Q: The target is archaeal DNA-directed RNA polymerase subunit F.

Target sequence: MIHTKTPLTLVEVKEIVSKLEEKQELKAYLKKFTKLSKDKAEKLKEELAGLNNLKMKEEHVVKIIDFLPMDAEDLNKIFIDVSLTEEEINAIVEIVKKYGS

Starting antibody Fv: VH: EVQLVQSGAEVKKPGSSVKVSCKASGGTFRDSSISWVRQAPGQGLEWMGGINLYWGVTNYAQKFQGRVTITADESTSTAYMELSSLRSEDTAVYYCAREQLLEDNSWFVSWGQGTLVTVSS VL: NFMLTQPHSVSESPGKTVTISCTRSSGNIKDYSLYWYQQRPGSAPTTVIYRYKNRPSGVPDRFSGSIDSSSNSASLTISGLKTEDEADYYCQSSGGSGRYIVFGGGTKLTVL

Co-folded model of the target and the binder:
Amino acid sequence: MIHTKTPLTLVEVKEIVSKLEEKQELKAYLKKFTKLSKDKAEKLKEELAGLNNLKMKEEHVVKIIDFLPMDAEDLNKIFIDVSLTEEEINAIVEIVKKYGS
Amino acid sequence: EVQLVQSGAEVKKPGSSVKVSCKASGGTFRDSSISWVRQAPGQGLEWMGGINLYWGVTNYAQKFQGRVTITADESTSTAYMELSSLRSEDTAVYYCAREQLLEDNSWFVSWGQGTLVTVSS
Amino acid sequence: NFMLTQPHSVSESPGKTVTISCTRSSGNIKDYSLYWYQQRPGSAPTTVIYRYKNRPSGVPDRFSGSIDSSSNSASLTISGLKTEDEADYYCQSSGGSGRYIVFGGGTKLTVL
């Protein structure tokens, strides 16, 4: 029985999977598509949590870390359950840009 | 139906501490943030700090850093602000303010009734 | 940090329109949250405008908010003034990516 559900970022999944002796195709996939190191992902999470945005929940933050959205179009794909204002979008994008290149 | 009820007025001596409570009703407590704002007699509103209840993150105004502690107890839906090393200039009405996302995705800020703290010898 | 500057007082006759300004000293005002609060004598503040121009339920539509990027300011406009509108009005905005909040100095509205 699953008692809690905590969404995991790709880098968290990659760390769990790295301890397995098999699953080489999954390991190669995660290595290919994980964008941030564990340390950077944790820093980004802390900055996003610090925005004091009540629309933003853990599932949104996980997707932001994995996808690194850079504009309104990308954020709207992540925030499908609420509408973000221009001010909210700008605040998120300004943080995410520190981690993208 | 959203209400913030604060603890009663207090008279304190300089050098002591005060802890003001703010009990929230209505909505989900975790889906809000609480700010503490004070108002000295005849003066404007001054933000002291706040807590995001979903993430458990606190932020303090630089002026109060080191003297103010903001906490919350989810089981009682109550936020607290403790101000230490009280001085006479800390005499003020202390408000809590709660920001919530309503069911229609609109934002709303509700205010507590205020708590008068008098610091005198 | 930044400051929010409001006029100290404004006055106008019943039935007329008044505008209260709130100027942000640094950072583009459109990039931060902005709220307006009404405080009647002896009472706690109440919210009349949230997120620039939105009214909470129960706030009359004669209250409106706007921003002007060229002057880096926000405005609270109250039309059809009533004696009950006599109060102090505060703007509020944020900084540090939402980590801290600043209030304007407040504006005393007198309805003559």

A: Every structure and binding outcome here is computed by a predictive model, not measured.

Q: With each chain numbered sequentially, the first step puts leucine in place of heavy-chain Trp107, which rests against target Leu54. What happens?

A: The edit is favored by the calculation, and this design becomes the incumbent, the one further edits build on. Leucine keeps the Leu54 contact, so a smaller hydrophobic side chain may fit there more comfortably.

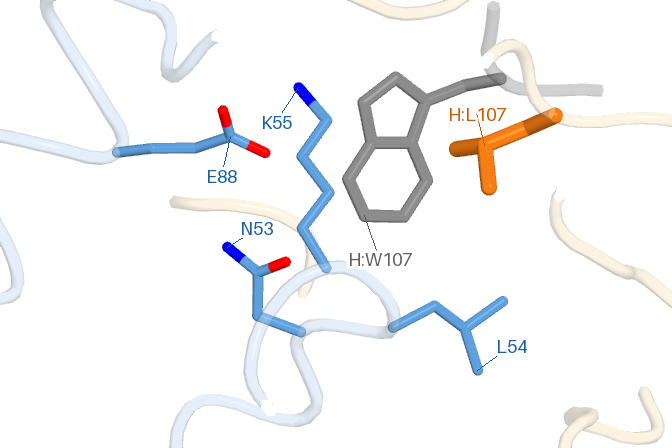
Leucine (orange) in place of heavy-chain Trp107 (gray), with target Asn53, Leu54, Lys55 and Glu88 (blue). These views use one predicted model apiece and draw its polar contacts as dashes; only those that persist from model to model count as bonds in the text.

Q: Next come threonine in place of heavy-chain Ser32, which grazes target Leu54, and glutamate in place of heavy-chain Trp55, which covers target Ala49, Lys57, Glu58 and Val61.

A: The pair is strongly disfavored, and no reliable binding pose emerges. Trading a broad ring for a charge on a partly hydrophobic patch is the likelier cause, though the edits are not separated.

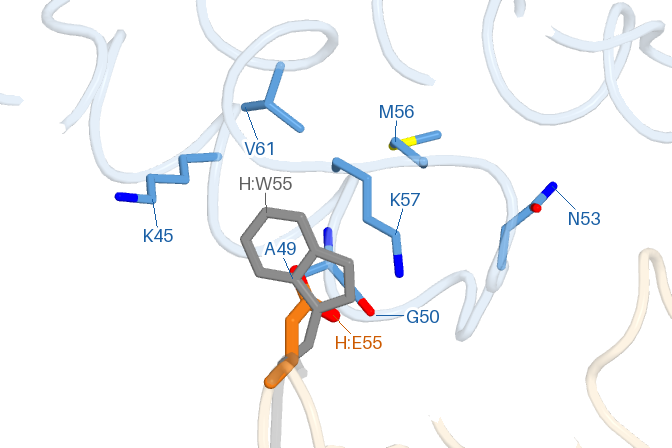
Glutamate in place of heavy-chain Trp55, overlaid on the earlier pose, with target Ala49, Lys57 and Val61.

Q: What about threonine in place of heavy-chain Val57 and glutamate in place of heavy-chain Leu101? The valine brushes target Ala49 and Asn52; the leucine lies against target Lys55.

A: The calculation heavily disfavors them and cannot place the antibody with confidence. Glutamate might seem suited to lysine, but leucine probably uses lysine's hydrocarbon stem. Either edit could be responsible.

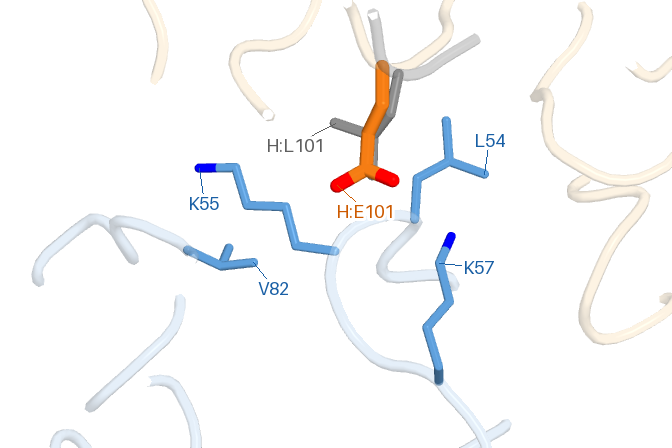
Glutamate in place of heavy-chain Leu101, with target Leu54, Lys55, Lys57 and Val82.

Q: And glutamine in place of heavy-chain Glu99, which meets target Leu54, with asparagine in place of light-chain Asp31, which has no stable contact?

A: This step is favored, and both edits carry forward. Gln99 only skims target Asn52 and Leu54, while Asn31 hydrogen-bonds to target Asn90. Elsewhere, heavy-chain Ser33 gains a hydrogen bond to target Asn52, and light-chain Ser97 meets target Ile95. Removing negative charge beside a leucine, or near an acidic helix, may help.

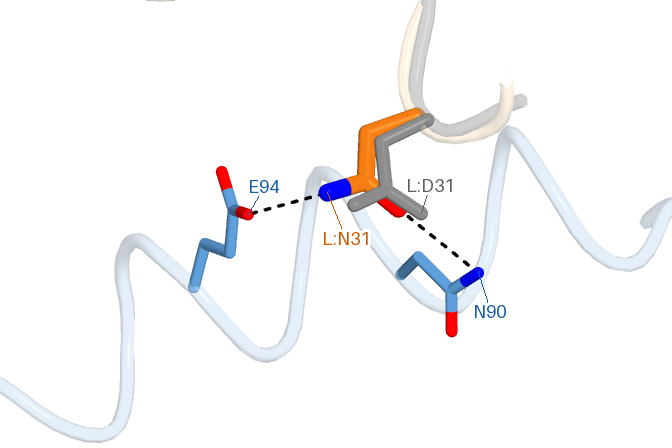
Asparagine in place of light-chain Asp31, the old binder overlaid on the new pose, with target Asn90 and Glu94.

Q: Now asparagine in place of heavy-chain Asp31, which forms a salt bridge with target Lys57, and arginine in place of light-chain Lys30, which grazes target Glu87 and Asn90.

A: These are disfavored by the calculation. The salt bridge becomes a hydrogen bond, and arginine merely brushes Glu87. The lost charge pairing is a plausible cost.

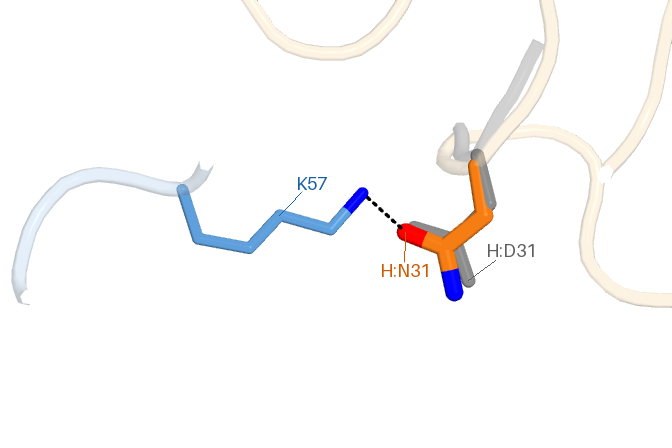
Asparagine in place of heavy-chain Asp31, with target Lys57.

Q: How does phenylalanine fare in place of heavy-chain Asn52, which hydrogen-bonds to the target's own Asn52, alongside tyrosine in place of the lightly engaged light-chain Lys30?

A: The combination is disfavored. Phenylalanine lies against target Asn52, Asn53 and Leu54, and tyrosine finds no lasting partner. The heavy-chain Ser33 hydrogen bond disappears, as do contacts from light-chain Tyr52 and Ser97 to target Glu87 and Ile95. The phenyl ring may disrupt a small polar network.

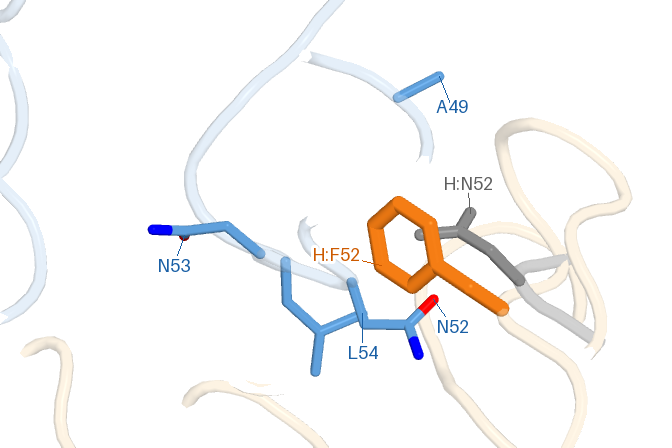
Phenylalanine in place of heavy-chain Asn52, with target Ala49, Asn52, Asn53 and Leu54.

Q: Consider phenylalanine in place of light-chain Tyr52, which leans on target Glu87, and proline in place of light-chain Gly98, which skims target Gly50, Leu51 and Asn52.

A: The calculation favors this design, making it the incumbent. Phenylalanine keeps the Glu87 contact, and proline settles against Gly50. Neighboring light-chain Arg99 gains a backbone-to-backbone hydrogen bond with Gly50 and contact with Leu51, while light-chain Ser97 leaves target Ile95. Proline may hold the loop in a useful shape, though neither edit is tested alone.

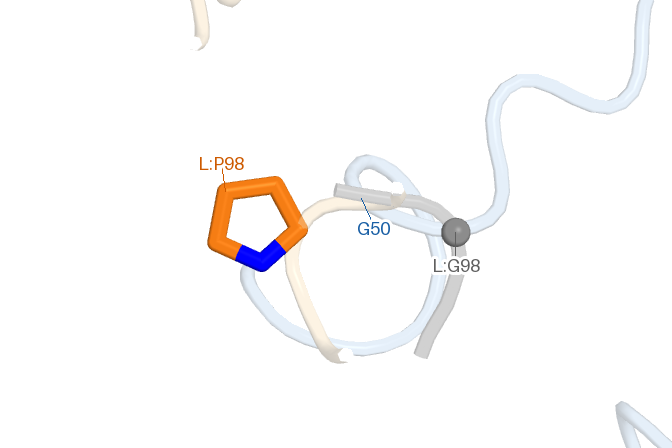
Proline in place of light-chain Gly98, the old binder overlaid on the new pose, with target Gly50.

Q: What of glutamate in place of light-chain Asn31, now just grazing target Glu87 and Asn90, and asparagine in place of light-chain Pro98, seated on target Gly50?

A: They are disfavored. Glutamate brushes target Thr85, Glu86 and Glu87, and asparagine skims target Leu51 and Asn52. Light-chain Arg99 loses its new contacts, and light-chain Arg51 loses a salt bridge to target Glu88. Charge repulsion and a looser loop could both contribute.

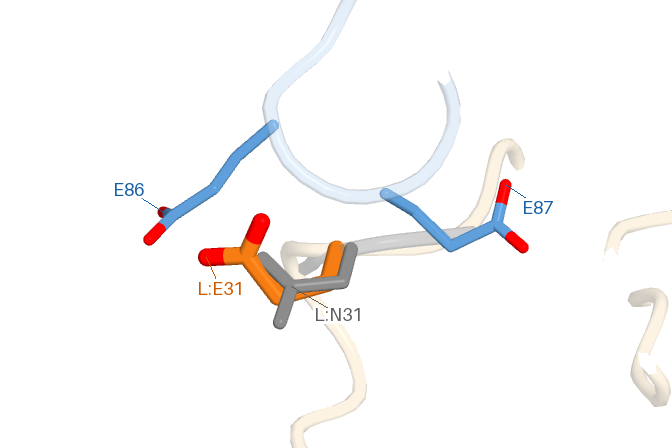
Glutamate in place of light-chain Asn31, the old binder overlaid on the new pose, with target Glu86 and Glu87.

Q: Next are glycine in place of heavy-chain Asn105, which contacts target Val82, and leucine in place of light-chain Ile101, which has no consistent target partner.

A: The calculation is about indifferent, so the incumbent stays. Glycine only grazes target Lys55, and leucine remains unengaged. The Val82 contact seems dispensable.

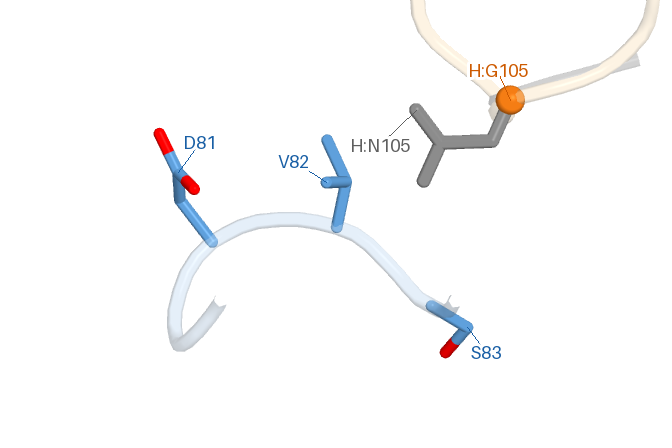
Glycine in place of heavy-chain Asn105, with target Asp81, Val82 and Ser83.

Q: And threonine in place of heavy-chain Ser33, which hydrogen-bonds to target Asn52?

A: It is neither favored nor disfavored, and is not kept. Threonine lightly touches target Asn52 and Leu54 without the bond, suggesting that bond is not essential.

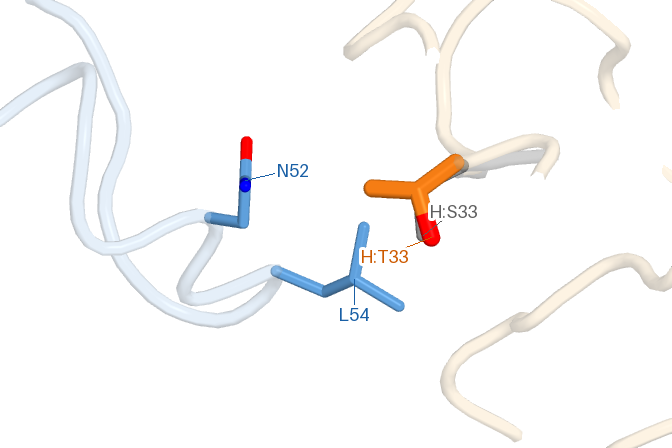
Threonine in place of heavy-chain Ser33, with target Asn52 and Leu54.

Q: What about aspartate in place of heavy-chain Tyr54, which lies along target Lys57 and hydrogen-bonds to the backbone of target Glu58?

A: It is strongly disfavored by the calculation. Aspartate forms a salt bridge with Lys57, but that apparently cannot replace the ring's packing and the backbone bond.

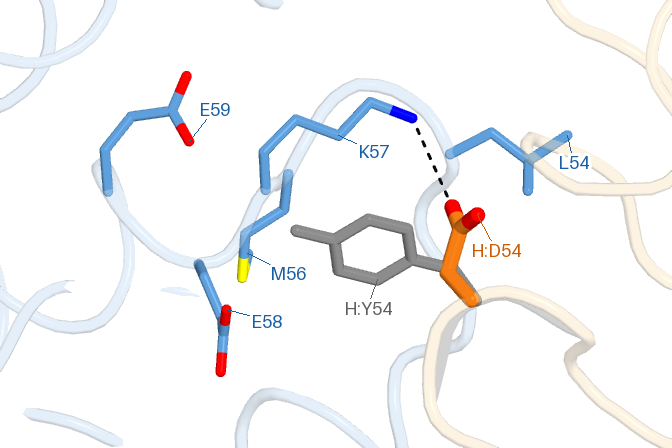
Aspartate in place of heavy-chain Tyr54, with target Lys57, Glu58 and Glu59.

Q: Suppose glycine goes in place of that same Tyr54, with methionine in place of heavy-chain Asn105, on target Val82?

A: The pair is disfavored by a wide margin. Methionine keeps the Val82 contact, while glycine holds nothing steadily. Losing the tyrosine is the likely explanation.

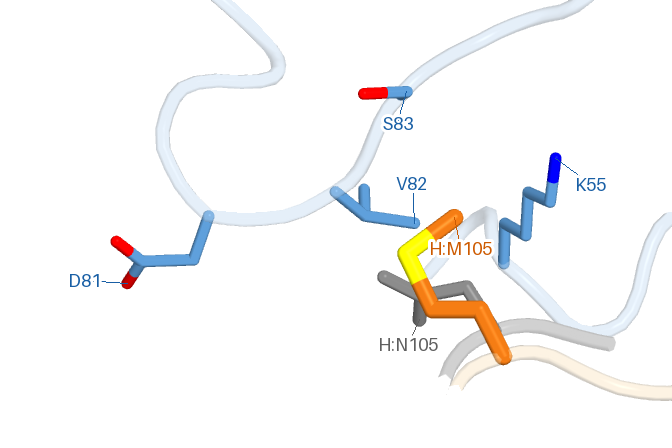
Methionine in place of heavy-chain Asn105, with target Lys55, Asp81, Val82 and Ser83.

Q: How about tyrosine alone in place of light-chain Lys30, which now brushes only target Glu87?

A: The calculation shows no real preference, and lysine stays. Tyrosine also brushes Glu87, and heavy-chain Trp55 gains contact with target Lys45. This points to heavy-chain Phe52 as the problem in the earlier pairing, although the incumbent has since changed.

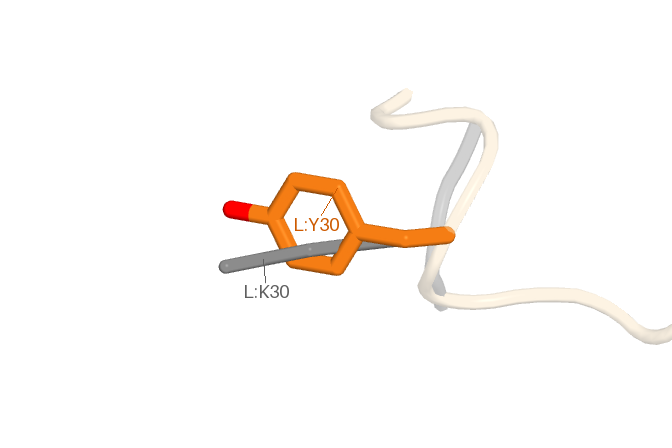
Tyrosine in place of light-chain Lys30, with no target residue near enough to draw.

Q: Now proline in place of heavy-chain Ser32, which grazes target Leu54, and arginine in place of heavy-chain Tyr54, the partner of target Lys57 and Glu58.

A: The calculation sharply disfavors them. Arginine lies against Lys57 and hydrogen-bonds to the backbone of target Leu54 and Met56, but heavy-chain Asp31 loses its salt bridge. A positive charge beside Lys57 may interfere, or proline may distort the loop carrying Asp31.

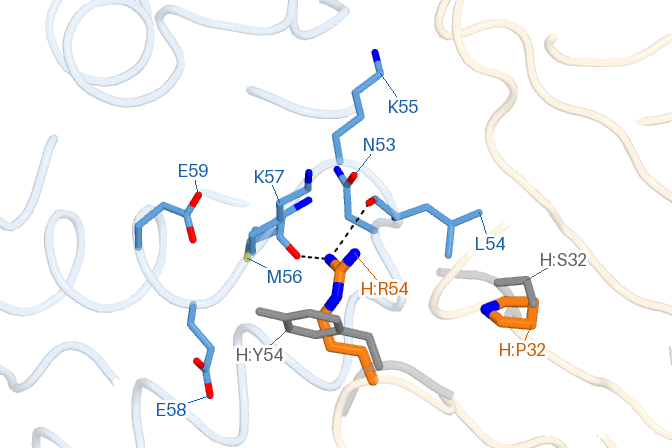
Arginine in place of heavy-chain Tyr54 and proline in place of heavy-chain Ser32, with target Leu54, Met56, Lys57 and Glu58.

Q: What does leucine do by itself in place of the unengaged light-chain Ile101?

A: It comes out about level with the incumbent and is left behind. It makes no stable target contact either, which probably explains the tolerance.

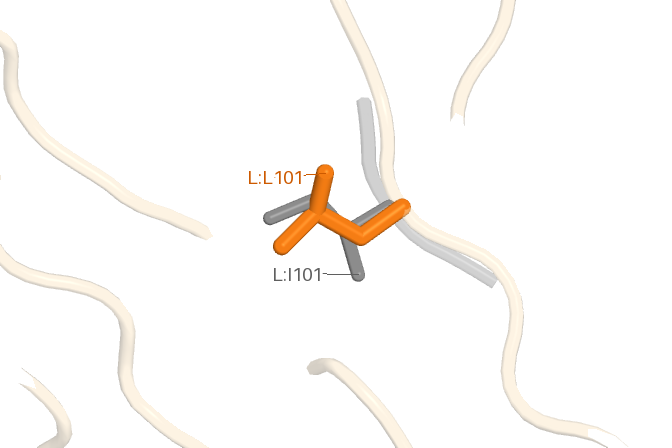
Leucine in place of light-chain Ile101, with no target residue near enough to draw.

Q: And glutamate in place of heavy-chain Asp31, salt-bridged to target Lys57, with valine in place of heavy-chain Tyr54, which engages target Lys57 and Glu58?

A: This step is strongly disfavored. Glutamate only skims target Leu54 and Lys57, and valine grazes target Leu54 and Met56. Heavy-chain Asn52 gains packing against target Asn52, apparently too little to offset the lost salt bridge and tyrosine contacts.

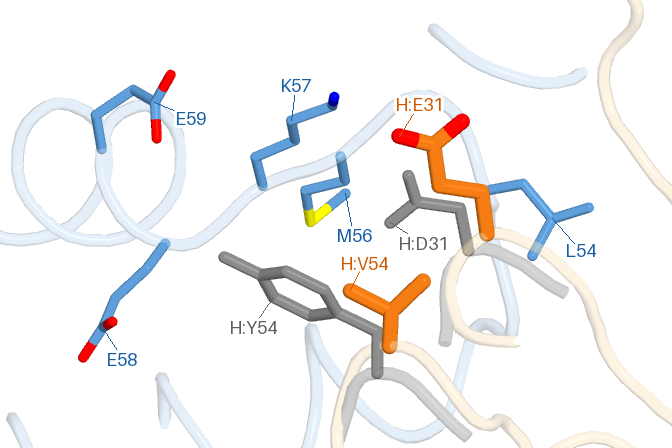
Valine in place of heavy-chain Tyr54 and glutamate in place of heavy-chain Asp31, with target Leu54, Met56, Lys57 and Glu58.

Q: Which design is best overall?

A: The incumbent from the seventh step, which is strongly favored over the start, with moderate confidence in its predicted interface. It carries heavy-chain Gln99 and Leu107 and light-chain Asn31, Phe52 and Pro98.

Final design: VH: EVQLVQSGAEVKKPGSSVKVSCKASGGTFRDSSISWVRQAPGQGLEWMGGINLYWGVTNYAQKFQGRVTITADESTSTAYMELSSLRSEDTAVYYCARQQLLEDNSLFVSWGQGTLVTVSS VL: NFMLTQPHSVSESPGKTVTISCTRSSGNIKNYSLYWYQQRPGSAPTTVIYRFKNRPSGVPDRFSGSIDSSSNSASLTISGLKTEDEADYYCQSSGGSPRYIVFGGGTKLTVL

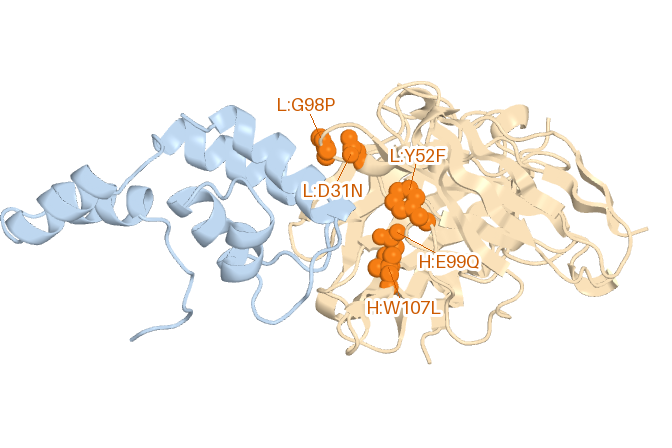
The final complex, with the target pale blue, the binder pale orange and the changed side chains as orange spheres.

Q: What does this target want from a binder?

A: The predictions favor aromatic rings and an acid around target Lys57: heavy-chain Tyr54, Trp55 and Asp31. The evidence is clearest for Tyr54, whose hydroxyl can also reach the target backbone. They also favor leucines at heavy-chain 101 and 107, near target Leu54 and Lys55, and small, polar heavy-chain Asn52 facing target Asn52.

Judging from paired edits, the preferred designs have neutral amides at heavy-chain 99 and light-chain 31, and proline at light-chain 98 against target Gly50, beside the backbone bond from light-chain Arg99. Light-chain Ser33 and Phe52 meet target Glu87, while light-chain Arg51 pairs with target Glu88.

The predictions argue against trading packed rings or hydrophobic side chains for charges, even beside a lysine, against crowding target Asn52, and against putting acids near target Glu86 and Glu87.